Mutating a minibinder against a DUF3303 domain-containing protein

The target is a DUF3303 domain-containing protein from Flavobacteriales.

Target sequence: MGKVKLIWDFRGPNGKRTAEHHCIHLHDFIKMENRHGEAIKVVEFSEMHAAATMIINEEDVPFMREKLQPHRGQRVE

Starting binder, the first parent: MSEYEGMSKKELAEYIWENIVKPYPPDVVFSKKPESLEELVEIIAQFAYEGNPEAFKKSFSKKLLEVILKHAKSAKLKKEFVENLEKIIEAQ

This is the structural model for those sequences.
Amino acid sequence: MGKVKLIWDFRGPNGKRTAEHHCIHLHDFIKMENRHGEAIKVVEFSEMHAAATMIINEEDVPFMREKLQPHRGQRVE
Amino acid sequence: MSEYEGMSKKELAEYIWENIVKPYPPDVVFSKKPESLEELVEIIAQFAYEGNPEAFKKSFSKKLLEVILKHAKSAKLKKEFVENLEKIIEAQ
Repeated sequence: MGKVKLIWDFRGPNGKRTAEHHCIHLHDFIKMENRHGEAIKVVEFSEMHAAATMIINEEDVPFMREKLQPHRGQRVE
Repeated sequence: MSEYEGMSKKELAEYIWENIVKPYPPDVVFSKKPESLEELVEIIAQFAYEGNPEAFKKSFSKKLLEVILKHAKSAKLKKEFVENLEKIIEAQ
């Protein structure tokens, strides 16, 4: 079972700041739920689009989709 | 080539979403439908940058990638995403 990158997209002039706050939430969430989540970071695509991303084990995708509502998921590795 | 050149932004986004992204890239596990061609191009550029290169190449022809690159530049995507697309196109 591989790894999946979960992605939350935030658009507009505050997108980066919103993505940064979401990353704080992700850190707290994986600690609270005692789940594997790594490489939590902000990615800037443009001045008007940033994302929060987190890499998880593929087996956790259904759980994370239910609890965190990521916008996209992409297999990595 | 002419089939992409004759499409509006909305038509092109719908075509790529329904025929390429939704059914095919094996590395995409799920995705919400983008609201614009610019959003779709950003998603594709990120997929190409961080995804499996072989799965990406199977899903996107060189001609389609050139169209995507044009729109990525118009959307002012950050340099690293634009340069990665250029490298992929050159390798094909």

All structures and outcomes here are computed predictions, untested by experiment.

When Glu42Gly/Ile43Glu is introduced into the parent, predicted binding is weakened. In the parent, Glu42 forms a salt bridge with target Arg11 and a hydrogen bond with target His49, while Ile43 rests against target Arg72. The mutant cannot be placed reliably. Glycine may destabilize the helix, and glutamate may be a poor substitute for isoleucine's nonpolar surface.

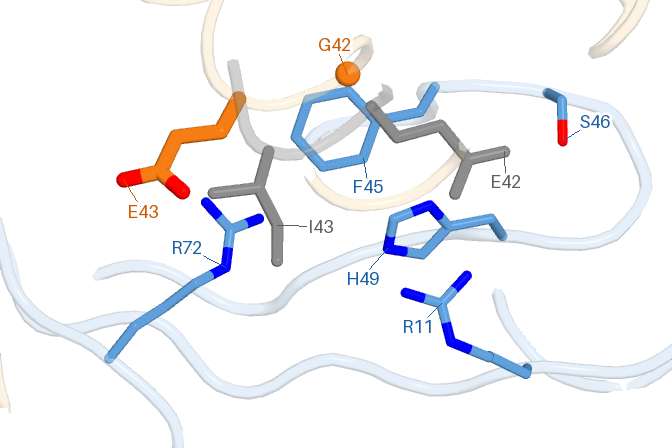
Glu42Gly/Ile43Glu near target Arg11, His49 and Arg72, with old side chains gray, new ones orange and target residues blue. Only one of the repeated predictions is pictured each time, with dashes for its possible hydrogen bonds; the text goes by what most predictions agree on, which may be fewer bonds.

In terms of predicted binding, Val28Ile/Glu42Ala is a large improvement, and it becomes the parent. Strand residue 28 only grazes target Gly73 in either form. Ala42 gives up target Arg11 and His49 and lies against target Phe45. A small, helix-friendly side chain may suit that aromatic ring, though neither mutation is tested alone.

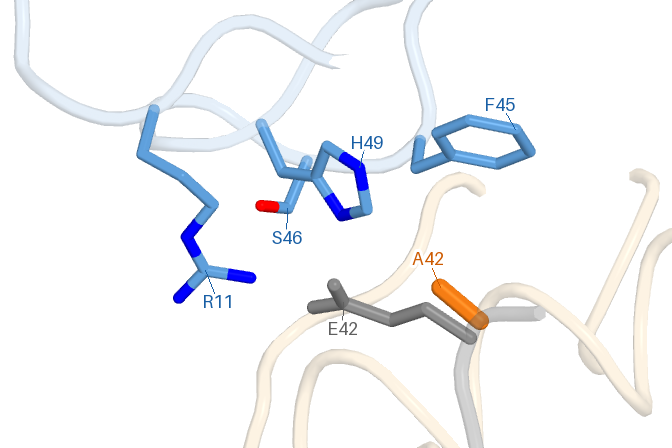
Glu42Ala with target Arg11, Phe45 and His49.

The Ala42Ser/Phe47Arg/Leu77Val mutant's modelled grip is far looser than the parent's. Ser42 adds a hydrogen bond to target His49, but Arg47 loses most of the contact Phe47 has with target Gln74. Loop residue 77 stays peripheral. Hydrogen bonds to target Arg72 and Arg75 also disappear, and these losses may outweigh the new bond.

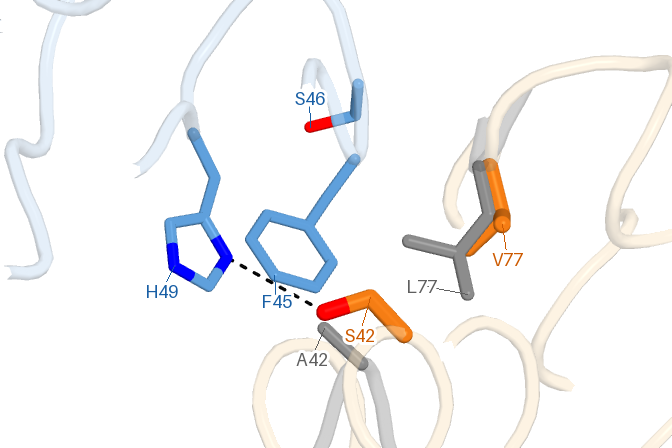
Ala42Ser/Leu77Val beside target Phe45, Ser46 and His49.

The Pro26Gln/Phe30Tyr form is expected to grip about as tightly as the parent, which is retained. Tyr30 keeps the ring against target Leu6 and Arg65, while its backbone pairing moves from target Gly73 to His71. Binder Ser31 also gains a bond to that histidine, perhaps offsetting those that residues 26 and 27 lose with target Arg75.

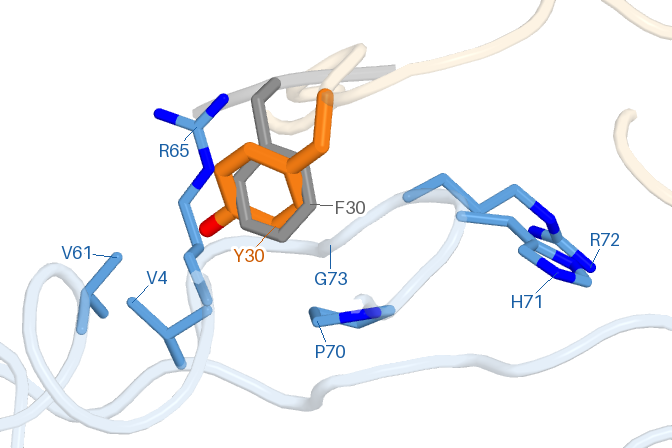
Phe30Tyr among target Val61, Arg65, His71 and Gly73.

The Ser31Thr/Gln46Trp/Lys78Phe mutant is dropped, with far worse predicted binding. Parent Ser31 is marginal, but Gln46 hydrogen-bonds to target Arg72, and loop residue Lys78 forms a salt bridge with target Glu44. No dependable complex emerges, possibly because bulky aromatics cannot replace these polar contacts.

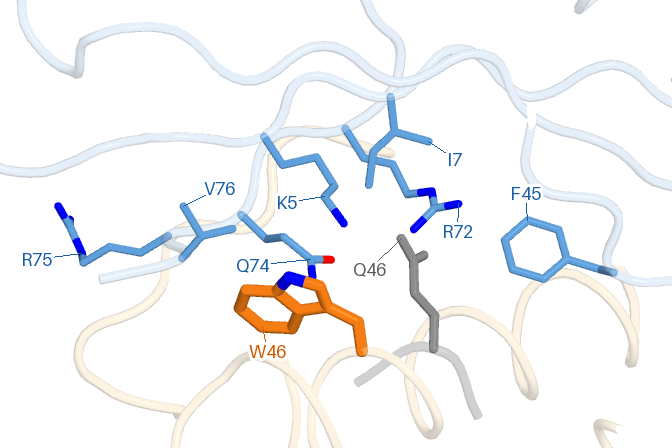
Gln46Trp overlaid on the parent's pose, near target Phe45, Arg72 and Gln74.

Calculations indicate that Phe30Ser/Ile43Glu/Phe47His strongly disfavors complex formation. Parent Phe30 sits in a patch that includes target Leu6, Val61 and Pro70, while Ile43 and Phe47 cover target Arg72 and Gln74. The mutant's position is uncertain, but making all three polar probably removes useful hydrophobic packing.

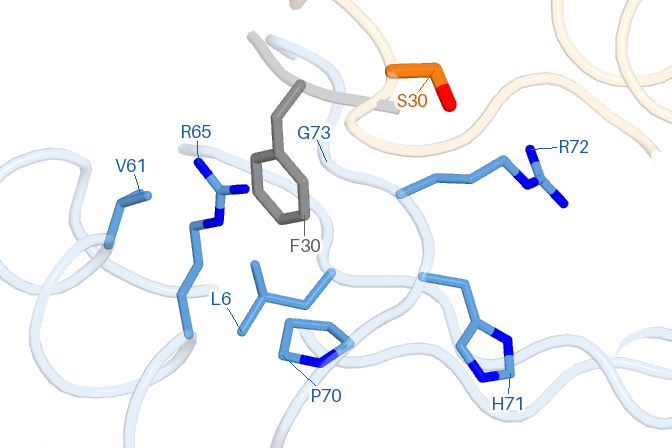
Phe30Ser overlaid on the parent's pose, near target Leu6, Val61 and Pro70.

When Glu50Gln/Lys78Phe is introduced, computed binding is greatly weakened. The parent pairs Glu50 with target Lys5 and Lys78 with target Glu44. Neutral replacements can form neither salt bridge, which may be why no convincing binding mode is found.

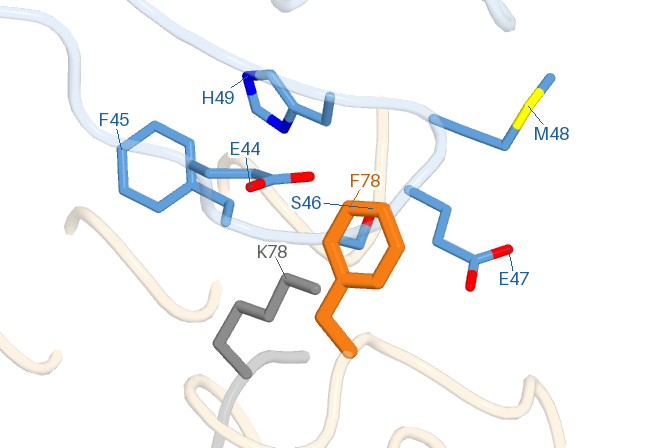
Lys78Phe overlaid on the parent's pose, near target Glu44, Phe45 and Ser46.

For predicted binding, Gln46Met/Phe81Asn is a large step backward. Both parent residues lean on target Phe45, and Phe81 also reaches target Val43. The mutant has no reliable placement. Methionine presumably forfeits the hydrogen bond to target Arg72, and asparagine offers little nonpolar surface.

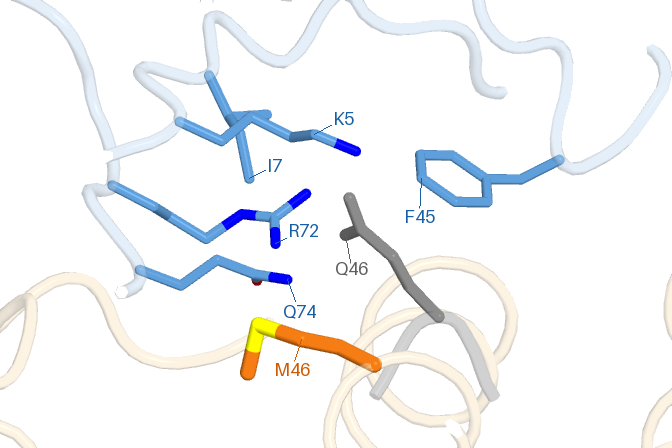
Gln46Met overlaid on the parent's pose, near target Phe45 and Arg72.

The Ile43Met/Leu77His mutant's predicted grip is looser than the parent's. Met43 still meets target Arg72, and His77, like leucine, only skims target Phe45 and Ser46. Elsewhere, binder Phe30 loses contact with target His71 and binder Glu39 gains it with target Arg11. These shifts do not clearly explain the decline.

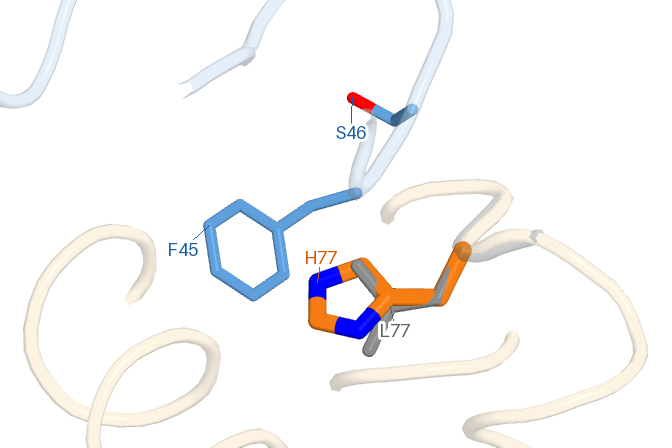
Leu77His beside target Phe45 and Ser46.

The Asp27Gln/Ser36Asp form is modelled to grip much less tightly. Parent Asp27 bonds to target Arg75 through the backbone, and Ser36 has no lasting target contact. The mutant yields no trustworthy complex, and the old contacts leave the reason unclear.

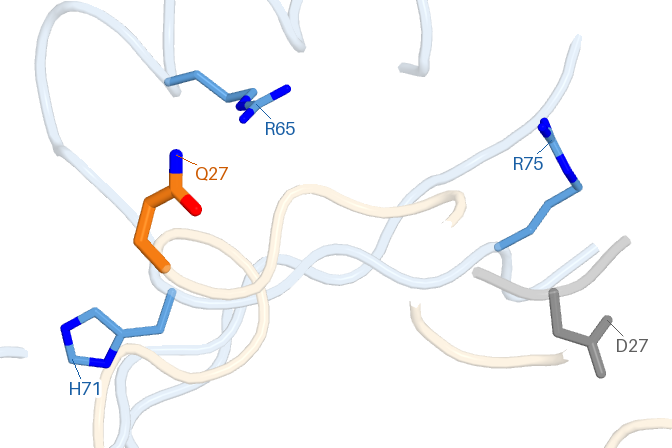
Asp27Gln overlaid on the parent's pose, near target Arg65, His71 and Arg75.

The Asp27Phe/Leu77Val/Phe81Tyr mutant is set aside, as it is predicted to bind worse. Backbone pairing with target Arg75 moves from binder residue 27 to 26, and pairing with target Gly73 from 29 to 28. Tyr81 keeps target Phe45 but loses Val43, and Val77 remains peripheral. No single mutation can be blamed.

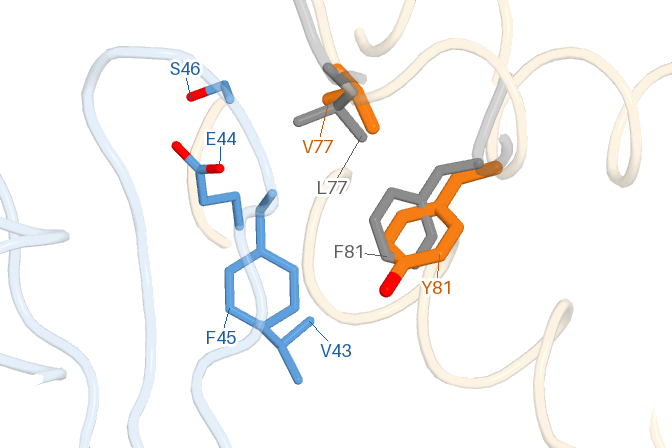
Leu77Val/Phe81Tyr along target Val43 to Ser46.

By calculation, Glu39Asp/Ala42Glu strongly disfavors the complex. Parent Glu39 lies near the like-charged target Asp9, and aspartate keeps that charge. Glu42 puts a long, charged side chain where alanine meets target Phae45. The mutant's placement is unresolved, but the result fits a preference for alanine at 42.

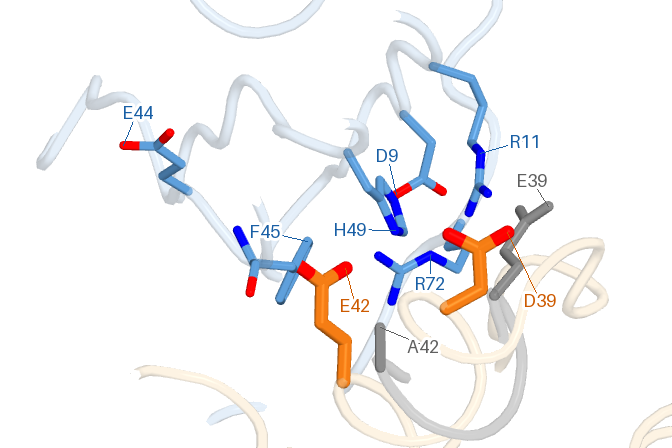
Glu39Asp/Ala42Glu overlaid on the parent's pose, near target Asp9, Arg11 and Phe45.

When Lys76Arg/Phe81Leu is introduced, binding is predicted to weaken. Loop residue 76 hardly reaches the target either way. Leu81 holds target Phe45 but not Val43, and binder Lys78 loses its salt bridge to target Glu44. An aromatic ring at 81 may support this region better.

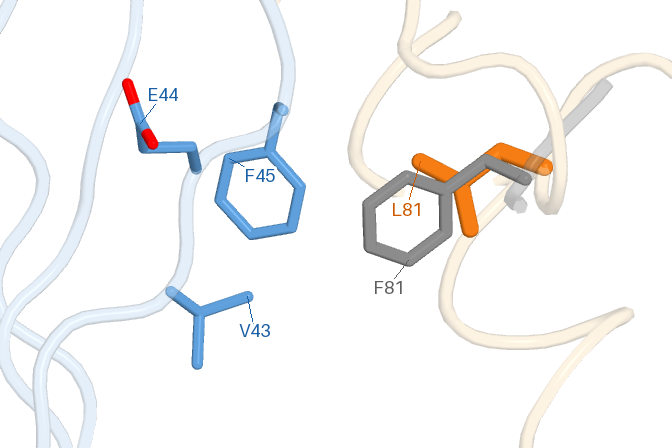
Phe81Leu with target Val43, Glu44 and Phe45.

In terms of computed binding, Asp27Leu/Phe81Tyr is a large improvement, and it becomes the parent. Tyr81 keeps target Phe45 and loses Val43, while Leu27 only brushes the target. Binder Pro26 takes over backbone pairing with target Arg75, Pro25 adds a bond to that arginine, and Ile28 replaces Val29 against target Val4. Asp27Phe/Leu77Val/Phe81Tyr rearranges similarly, so its poorer result points to Phe27 or Val77, for reasons the contacts do not reveal.

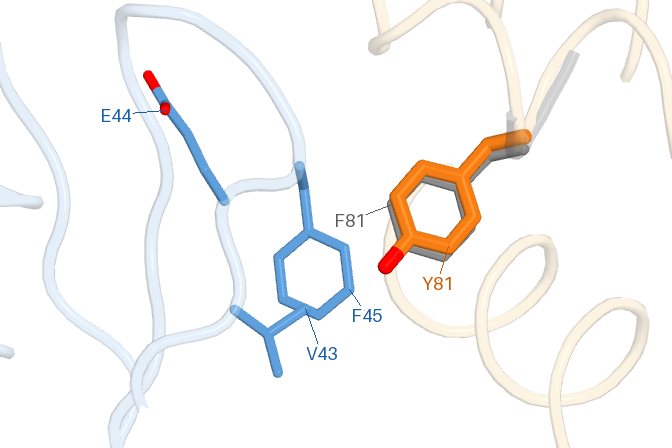
Phe81Tyr with target Val43, Glu44 and Phe45.

The Pro26Gly/Gln46Ser mutant's expected grip is far looser than the new parent's. Gly26 keeps the backbone bond to target Arg75, though it may make the loop more flexible. Ser46 still touches target Phe45 but loses the hydrogen bond to target Arg72, probably because it is too short.

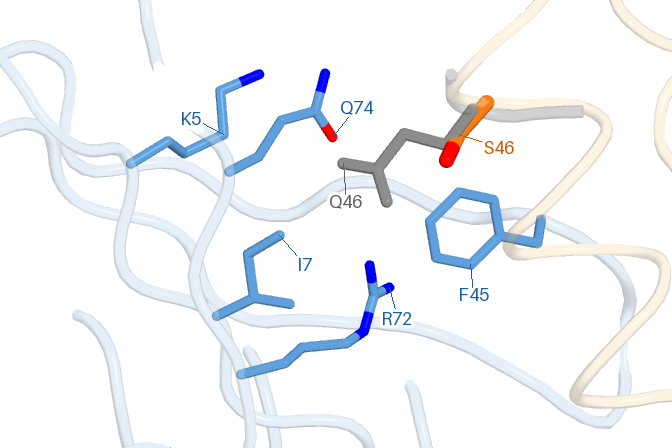
Gln46Ser with target Phe45, Arg72 and Gln74.

The Phe47Leu/Ala55Lys/Ser74Lys form is predicted to grip more tightly and is kept. Leu47 preserves the contact with target Gln74, which now also meets binder Gln46 and hydrogen-bonds to binder Glu50. Lys55 comes just within reach of target Glu77, while binder residue 74 still makes no steady contact. The smaller leucine may make room for its neighbors, although the lysines could also contribute.

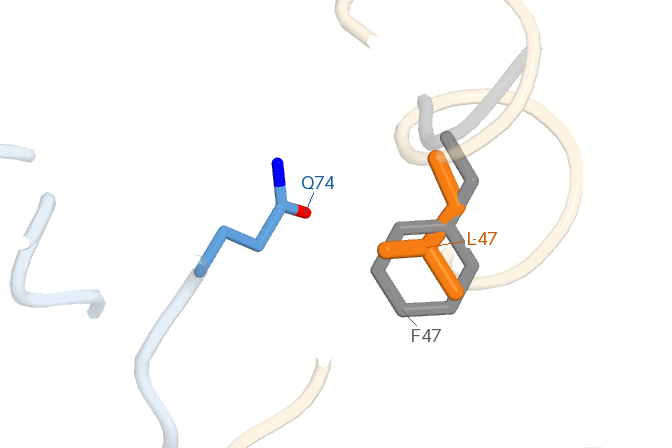
Phe47Leu beside target Gln74.

The best design overall carries Asp27Leu/Val28Ile/Glu42Ala/Phe47Leu/Ala55Lys/Ser74Lys/Phe81Tyr. Its interface is modelled with confidence, and it is predicted to bind far better than the starting binder.

Final sequence: MSEYEGMSKKELAEYIWENIVKPYPPLIVFSKKPESLEELVAIIAQLAYEGNPEKFKKSFSKKLLEVILKHAKKAKLKKEYVENLEKIIEAQ

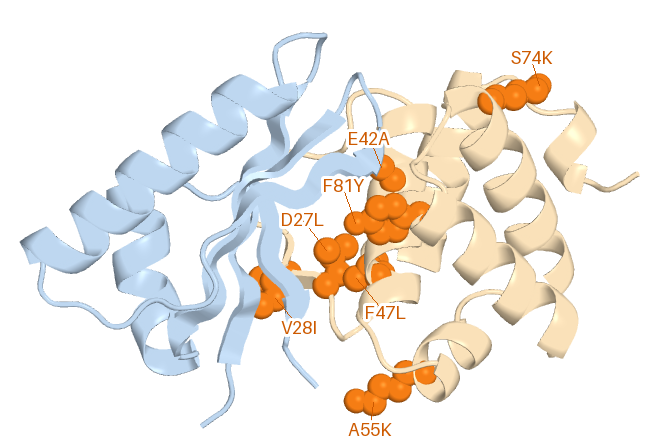
The final complex, with the target pale blue, the binder pale orange and side chains that differ from the start as orange spheres.

The predictions favor a binder whose residues 26 to 31 pair through the backbone with target His71, Gly73 and Arg75. Along that stretch, Ile28 covers target Val4, and an aromatic residue at 30 fills the patch around target Leu6 and Arg65. Target Phe45 is best surrounded by a small Ala42, Gln46 and an aromatic residue at 81. Nonpolar Ile43 and Leu47 lie against target Arg72 and Gln74. The favored polar links join Gln46 to target Arg72, Glu50 to target Lys5 and Lys78 to target Glu44.

Because every mutant combines several changes, the preferences at single positions are inferences. The predictions argue against serine at 30, glycine or glutamate at 42, glutamate at 43, arginine or histidine at 47, replacing Gln46, removing the charges at 50 and 78, and giving up the ring at 81.